User: Here are the sequences.

Target, a carboxymuconolactone decarboxylase-like domain-containing protein from Betaproteobacteria: MAVLSPVDPASDPELKKVYDEIAASRGWISNAMQSLANAPEGLRRFAHFGDYVRYHTALTERVRELVIVTVGQKVRYAATHHAGLAIQAGIPKEAVDEILAGKVPAALPDSERMVVRYVLEFVSSDSVSDDTFTEMRKHYGERSITDVTLLAAYYLAYGTMIKCLRVELESKDKLDVELRWQKAQAEKA

Starting design, a 66-residue minibinder: QKFASPEQLKENGELLEEILGDFFEYPGYSEETQELMFEVFFELAKYFPELPDFRRFVLRQLSDLF

Here is the predicted structure of the unmutated complex.
Amino acid sequence: MAVLSPVDPASDPELKKVYDEIAASRGWISNAMQSLANAPEGLRRFAHFGDYVRYHTALTERVRELVIVTVGQKVRYAATHHAGLAIQAGIPKEAVDEILAGKVPAALPDSERMVVRYVLEFVSSDSVSDDTFTEMRKHYGERSITDVTLLAAYYLAYGTMIKCLRVELESKDKLDVELRWQKAQAEKA
Amino acid sequence: QKFASPEQLKENGELLEEILGDFFEYPGYSEETQELMFEVFFELAKYFPELPDFRRFVLRQLSDLF
């Protein structure tokens, strides 16, 4: 059960504007986003950060999903929702299972194993070791390392907020409404 | 063509079963919710005559949940 009071966007013009902006980009407003509605400007900035890490990084889909699943060592919510997406991005199921068990998978290319190692240290330690940075630099430029860091930080924050605020999974009725809205957009294409 | 042919719809449905099967292995969604998500996405499959477009659409929607 969510712990913060919901806010009706019809009664708060600032919130309504923020919701309209998010819905224009994603077609809907998740329960997680609604949990932040008591601070509309904060929600706007957090959602904008989320859009960057989802759609505007230099990372491949594979690497992005690896980062998100690996954050799950700190916050299981992200791992459980993105594990199947990682498989669909081409990550072997056994590698996903090893990551969920807190391990660096053997069955990935060195570049991707170093991403998992980097993120495990990022979420579990006070710092990432010099050796891990050295290995990352063999495979990734400064922009990509920055994007991995931002993505990991975003999902760590997001997963922690979902956990602490007890955000509930999406209801059947809400999913139906949002997916039918996406149908209308697809028909226009 | 705006709509998937019967053969394309069958291919979209098979892909959808694969995607949702992988997706639901880990999160704790109810069987009712899983059935709803399949039904809604499959109804939308008819608007995607190109399999890669349907795949991209479904994966984008699932990713945007969280």

Where does the binder sit?

Model: It covers a mostly helical site. Binder helix 1 lies along the target stretch from T80 to L100, and helix 2 follows target K172 to E187. Helix 3 and the end of the chain reach target S25, W28, R54, Y55 and Y155. Every structure and binding outcome here is computed, with nothing measured.

User: With the starting design as the reference, what does D64N do?

Model: Binder D64, in helix 3, forms a salt bridge with target R54 and a hydrogen bond with target Y55. The change is computed to be favorable, so this mutant becomes the reference. N64 hydrogen bonds to both residues, and also rests against target R26 and bonds to its backbone. An amide can donate hydrogen bonds as well as accept them, which may repay the lost charge. Elsewhere, binder D22, Q61 and L65 gain contacts with target G84, W28 and E170, respectively.

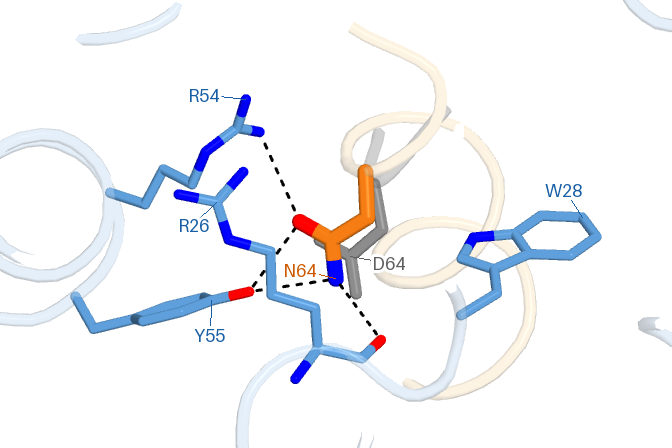
D64N beside target R26, W28, R54 and Y55, with the old side chain in gray, the new one in orange and target residues in blue. In every panel, a dashed line is a polar contact in that particular model; the text counts only contacts that most of the models share.

User: What about D22L, in helix 1?

Model: Binder D22 lies against target G84 and I87 and hydrogen bonds to target Q88. With leucine, the modelled interaction gets much weaker, and no reliable binding arrangement emerges. Leucine's side chain cannot make that hydrogen bond, which may be part of the cause.

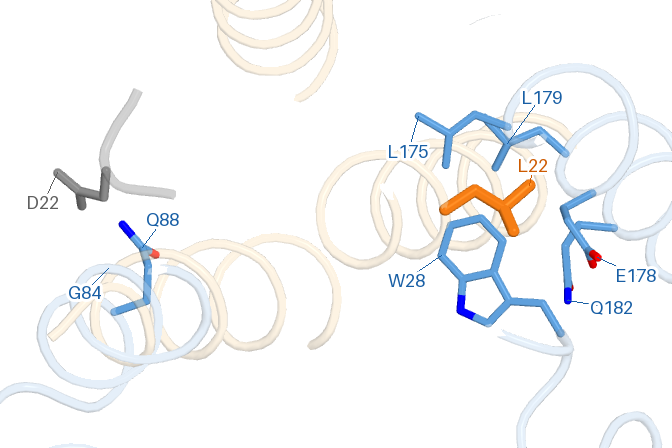
An overlay of D22L, with target residues including G84, Q88 and L179.

User: And Q1P?

Model: Q1 starts the binder chain and has no lasting contact with the target. The modelled interaction is essentially unchanged, and the reference keeps glutamine. Proline also stays clear of the target, which probably explains the tolerance. Binder Y26 picks up a hydrogen bond to target K93, with no evident benefit.

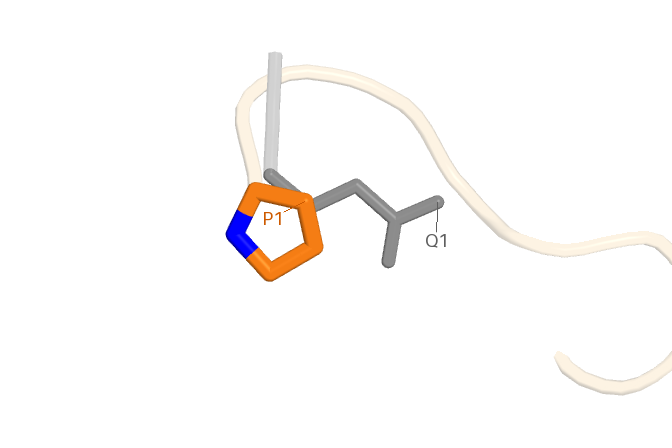
Q1P, with no target residue close enough to be drawn.

User: How does Y47P fare?

Model: Binder Y47, in helix 2, leans on target A186 and E187 and hydrogen bonds to E187. Proline is computed to be unfavorable. It has no consistent contact with the target, and the bond from binder N64 to target R54 also disappears. Losing the tyrosine's reach is a likely cause, and proline may disturb the helix too.

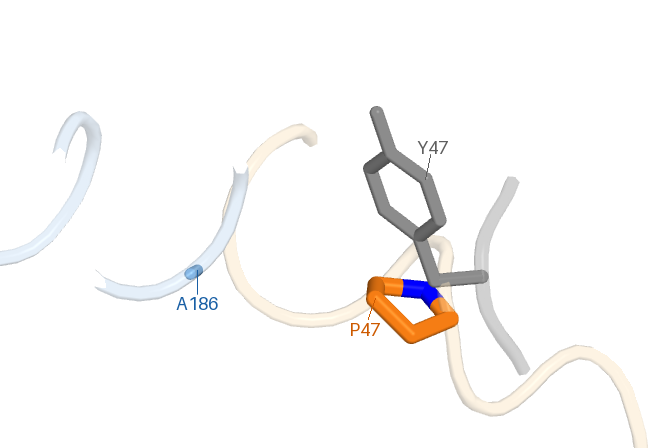
An overlay of Y47P near target A186.

User: What happens with R60E?

Model: Binder R60, in helix 3, hydrogen bonds to the backbone of target S25 and lies against target Y55. The change is computed to be strongly unfavorable, leaving the binder's placement uncertain. Glutamate is shorter, reverses the charge and cannot donate a hydrogen bond to a backbone carbonyl, and any of these could contribute.

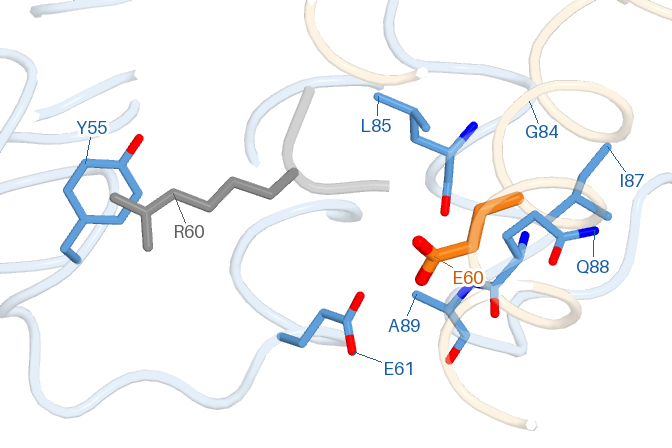
An overlay of R60E, with target residues including Y55, E61 and Q88.

User: What does Q61A do next door?

Model: Binder Q61 touches target W28, bonds to it through the backbone, and hydrogen bonds to target Q182. The modelled interaction becomes far weaker. A61 still touches Q182, but the hydrogen bonds and the W28 contact are gone. New contacts elsewhere, such as binder F48 with target A186, do not compensate. Glutamine seems to link two parts of the site that a methyl group cannot span.

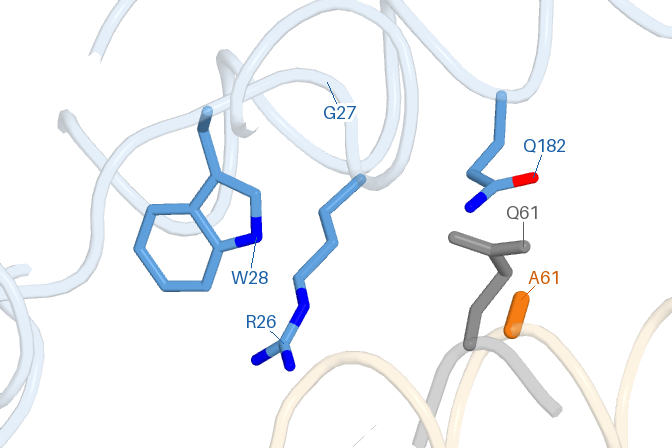
Q61A with target R26, G27, W28 and Q182.

User: And L62N?

Model: Binder L62, also in helix 3, makes a hydrophobic contact with target L85. Asparagine is computed to be unfavorable. N62 meets target H81 instead, with a backbone hydrogen bond, while binder Y26 and P27 lose touch with target T80. The new polar contact apparently cannot replace the fit between two leucines.

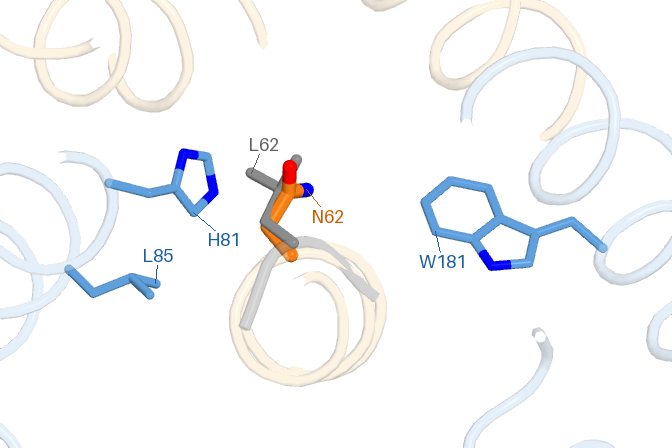
L62N with target H81, L85 and W181.

User: What about an aromatic residue at 60, R60F?

Model: This replaces the arginine that reaches the target's S25 backbone and Y55. The modelled interaction gets much weaker. The binder shifts, and F60 ends up against target L169 and E170, while binder Y29 and L36 lose their contacts with target L169 and D176, respectively. Bulk alone does not appear to substitute for arginine's charge and hydrogen bonding.

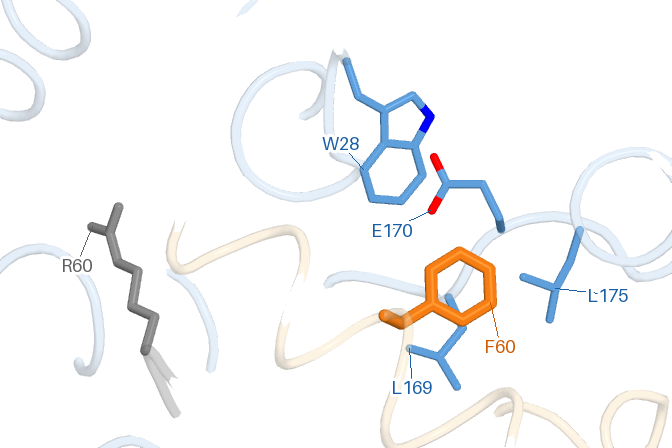
An overlay of R60F with target W28, L169, E170 and L175.

User: And a small polar one, R60S?

Model: Again the residue removed is the binder arginine spanning target S25 and Y55. Serine is computed to be highly unfavorable, and the prediction finds no dependable way to seat the binder. Since acidic, aromatic and small polar replacements all do poorly, the position probably needs arginine's combination of length and a positive, hydrogen-bonding tip.

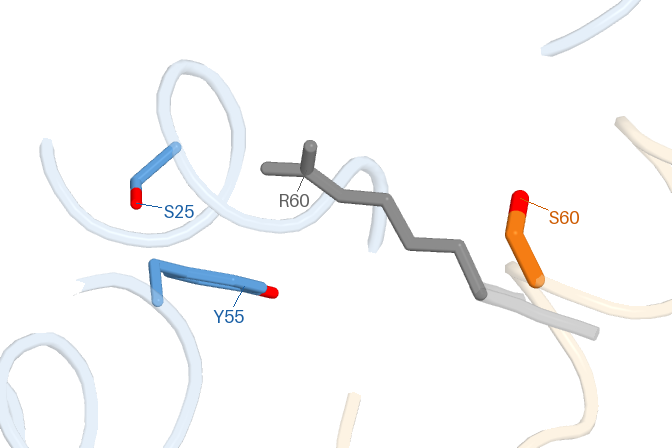
An overlay of R60S with target S25 and Y55.

User: How does Y47R compare with the reference?

Model: The binder's tyrosine contacts target A186 and E187, with a hydrogen bond to the latter. With arginine, the modelled interaction gets weaker. R47 touches A186 and bonds to its backbone, but forms no salt bridge with E187. Contacts along helix 2 also rearrange, with binder F41 leaving target L179. Both replacements at 47 give up E187, which suggests that the tyrosine's fit there matters.

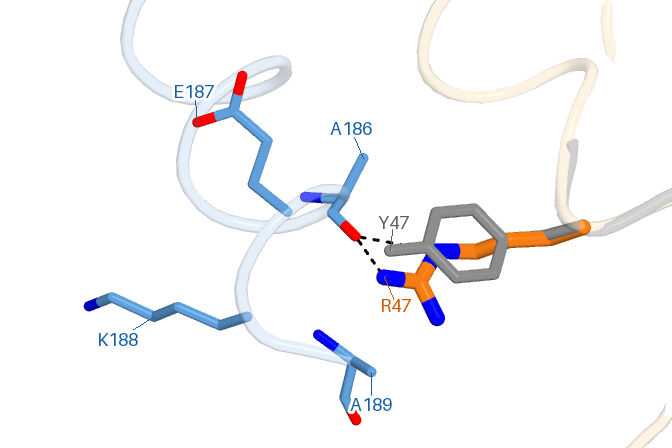
An overlay of Y47R with target A186, E187, K188 and A189.

User: What does P27S do?

Model: Binder P27, at the end of helix 1, rests on target T80. Serine is computed to be favorable, and the reference now carries D64N/P27S. S27 only grazes T80, and a few other contacts lapse, including binder Y26 with target T80 and binder Y47 with target A186. The contacts therefore do not explain the gain. One possibility is that removing proline's rigid ring lets the helix end settle more comfortably.

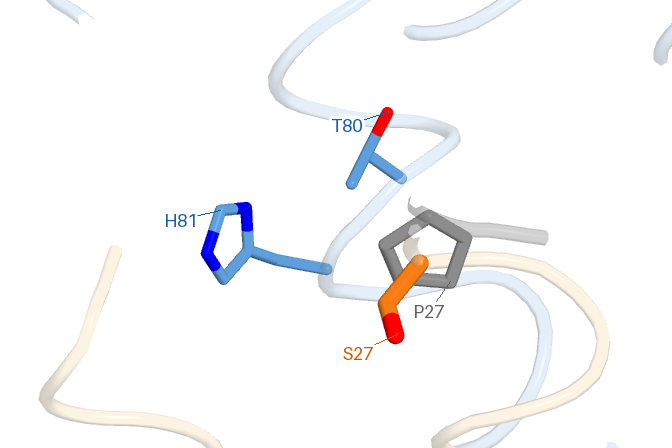
P27S with target T80 and H81.

User: What about L65Y?

Model: Binder L65, in helix 3, sits against target W28. The modelled interaction is much weaker with tyrosine. Y65 keeps W28 and reaches target E170 and L175, but binder R60 loses its bond to target S25, and binder Q61 its bond to target W28. The larger ring may be nudging its neighbors out of place, so extra contact at one position can come with a net loss.

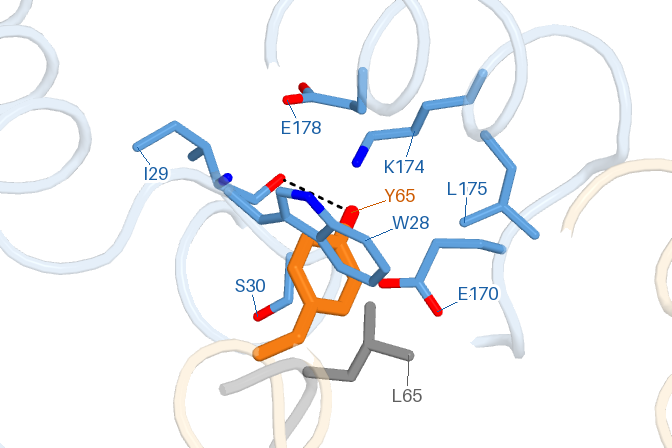
L65Y with target residues including W28, E170 and L175.

User: And adding a hydroxyl with F66Y?

Model: Binder F66 ends the chain in a pocket lined by target Y77, A78, H81, Y155, Y158, G159 and I162, and its backbone hydrogen bonds to target R54 and Y155. The change is computed to be strongly unfavorable. Y66 keeps all of that and adds hydrogen bonds to the target backbone at Y155 and G159, so the contacts alone do not account for the result. The pocket may be too snug for the hydroxyl, or burying it may cost more than those bonds return.

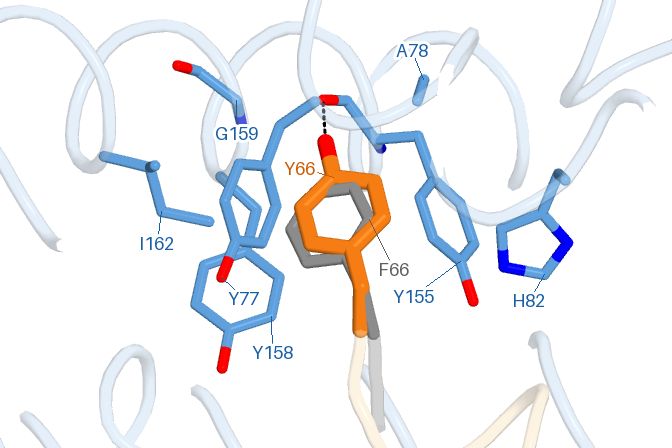
F66Y with target residues including Y77, Y155, G159 and I162.

User: How does R55K fare?

Model: Binder R55, in helix 3, hydrogen bonds to the backbone of target Q88. Lysine leaves the modelled interaction about the same, so the reference retains arginine. K55 only brushes Q88, and the bond from binder R60 to target S25 drops out too. Neither bond seems indispensable by itself, and the preserved positive charge may be enough at 55.

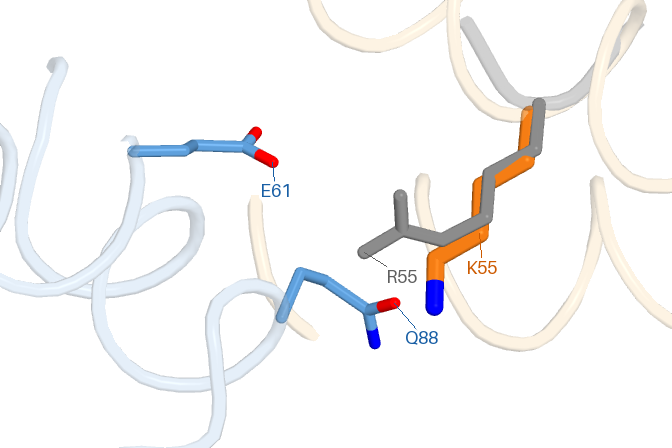
R55K with target E61 and Q88.

User: And R55L?

Model: The same binder arginine, with its bond to the target's Q88 backbone, gives way to a hydrophobic residue. The modelled interaction weakens sharply, and L55 makes no stable target contact. Lysine also lacks the bond yet is tolerated, so the likelier requirement is a long, positively charged side chain, perhaps because target E61 is nearby.

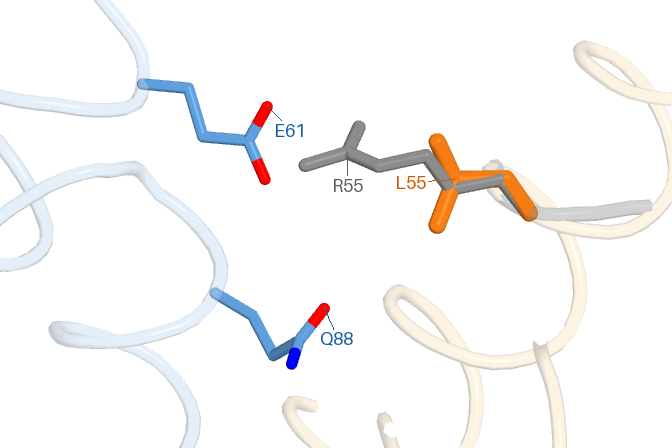
R55L with target E61 and Q88.

User: What happens with S27D?

Model: In the reference, binder S27 makes only light contact with target T80. Aspartate is computed to be very unfavorable, and no trustworthy complex is predicted. Proline and serine are both uncharged, so the trouble may be a negative charge held close to the target surface, though that is uncertain without a clear structure.

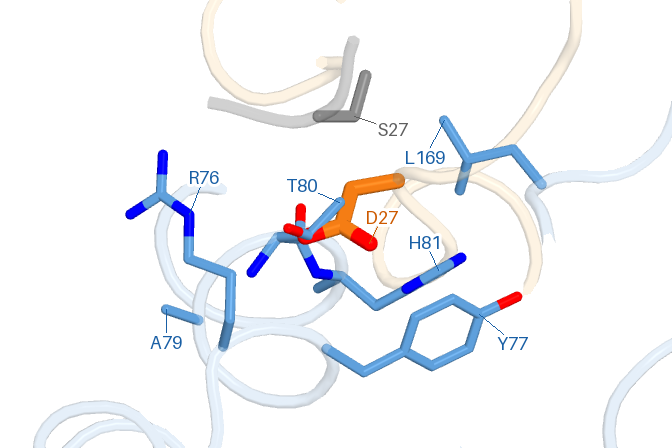
An overlay of S27D with target residues including Y77, T80 and H81.

User: What about F23N?

Model: Binder F23, in helix 1, lays its ring against target H81 and L85. The modelled interaction gets far weaker. N23 touches H81 and hydrogen bonds to it, but no longer reaches L85, and binder L62 loses L85 as well. As at position 62, trading hydrophobic coverage of L85 for a polar contact with H81 looks like a poor exchange.

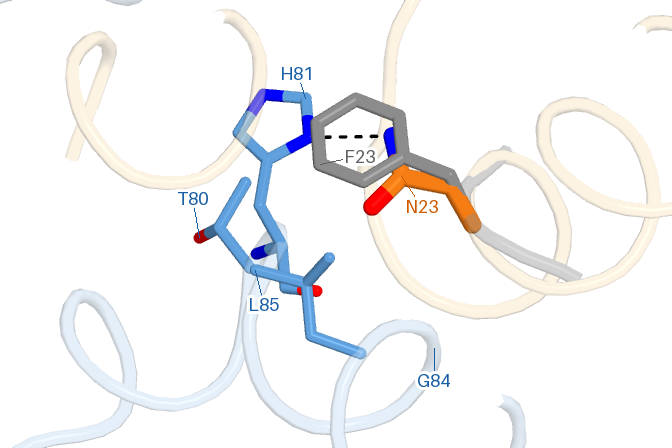
F23N with target T80, H81, G84 and L85.

User: Which design comes out best overall?

Model: The D64N/P27S mutant does. Its modelled interaction is much stronger than the starting design's, and its interface is predicted with confidence.

Its sequence is: QKFASPEQLKENGELLEEILGDFFEYSGYSEETQELMFEVFFELAKYFPELPDFRRFVLRQLSNLF

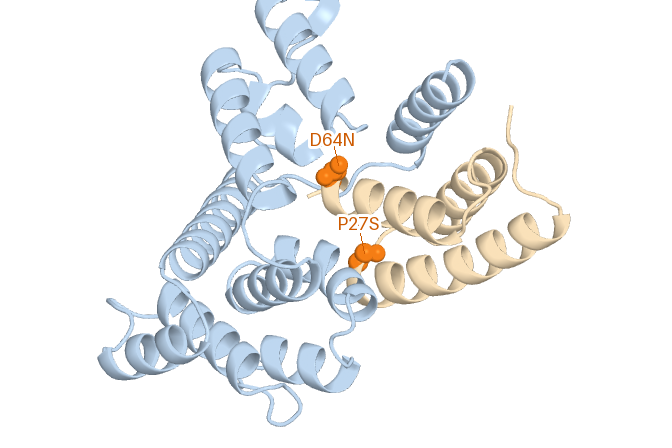
The whole final complex, with the target in pale blue, the binder in pale orange and the side chains that differ from the start as orange spheres.

User: What does this target want from a binder?

Model: The predictions favor hydrophobic side chains of the right size: binder F23 and L62 against target L85, binder L65 against target W28, and binder F66 in the pocket around target Y155. They disfavor asparagine at 23 or 62 and tyrosine at 65 or 66, even when it adds contacts.

Among the binder's polar positions, they favor aspartate at 22 for target Q88, arginine at 60 for target S25 and Y55, glutamine at 61 between target W28 and Q182, and asparagine at 64 for target R26 and Y55. Binder position 55 does best with a positive charge, from arginine or lysine. Position 47 prefers tyrosine, facing target E187, and 27 prefers small, neutral serine to proline or aspartate. The steepest predicted losses come from replacing R60, putting leucine at 22 or 55, shortening Q61, making F23 polar, enlarging 65 or 66, or placing a negative charge at 27.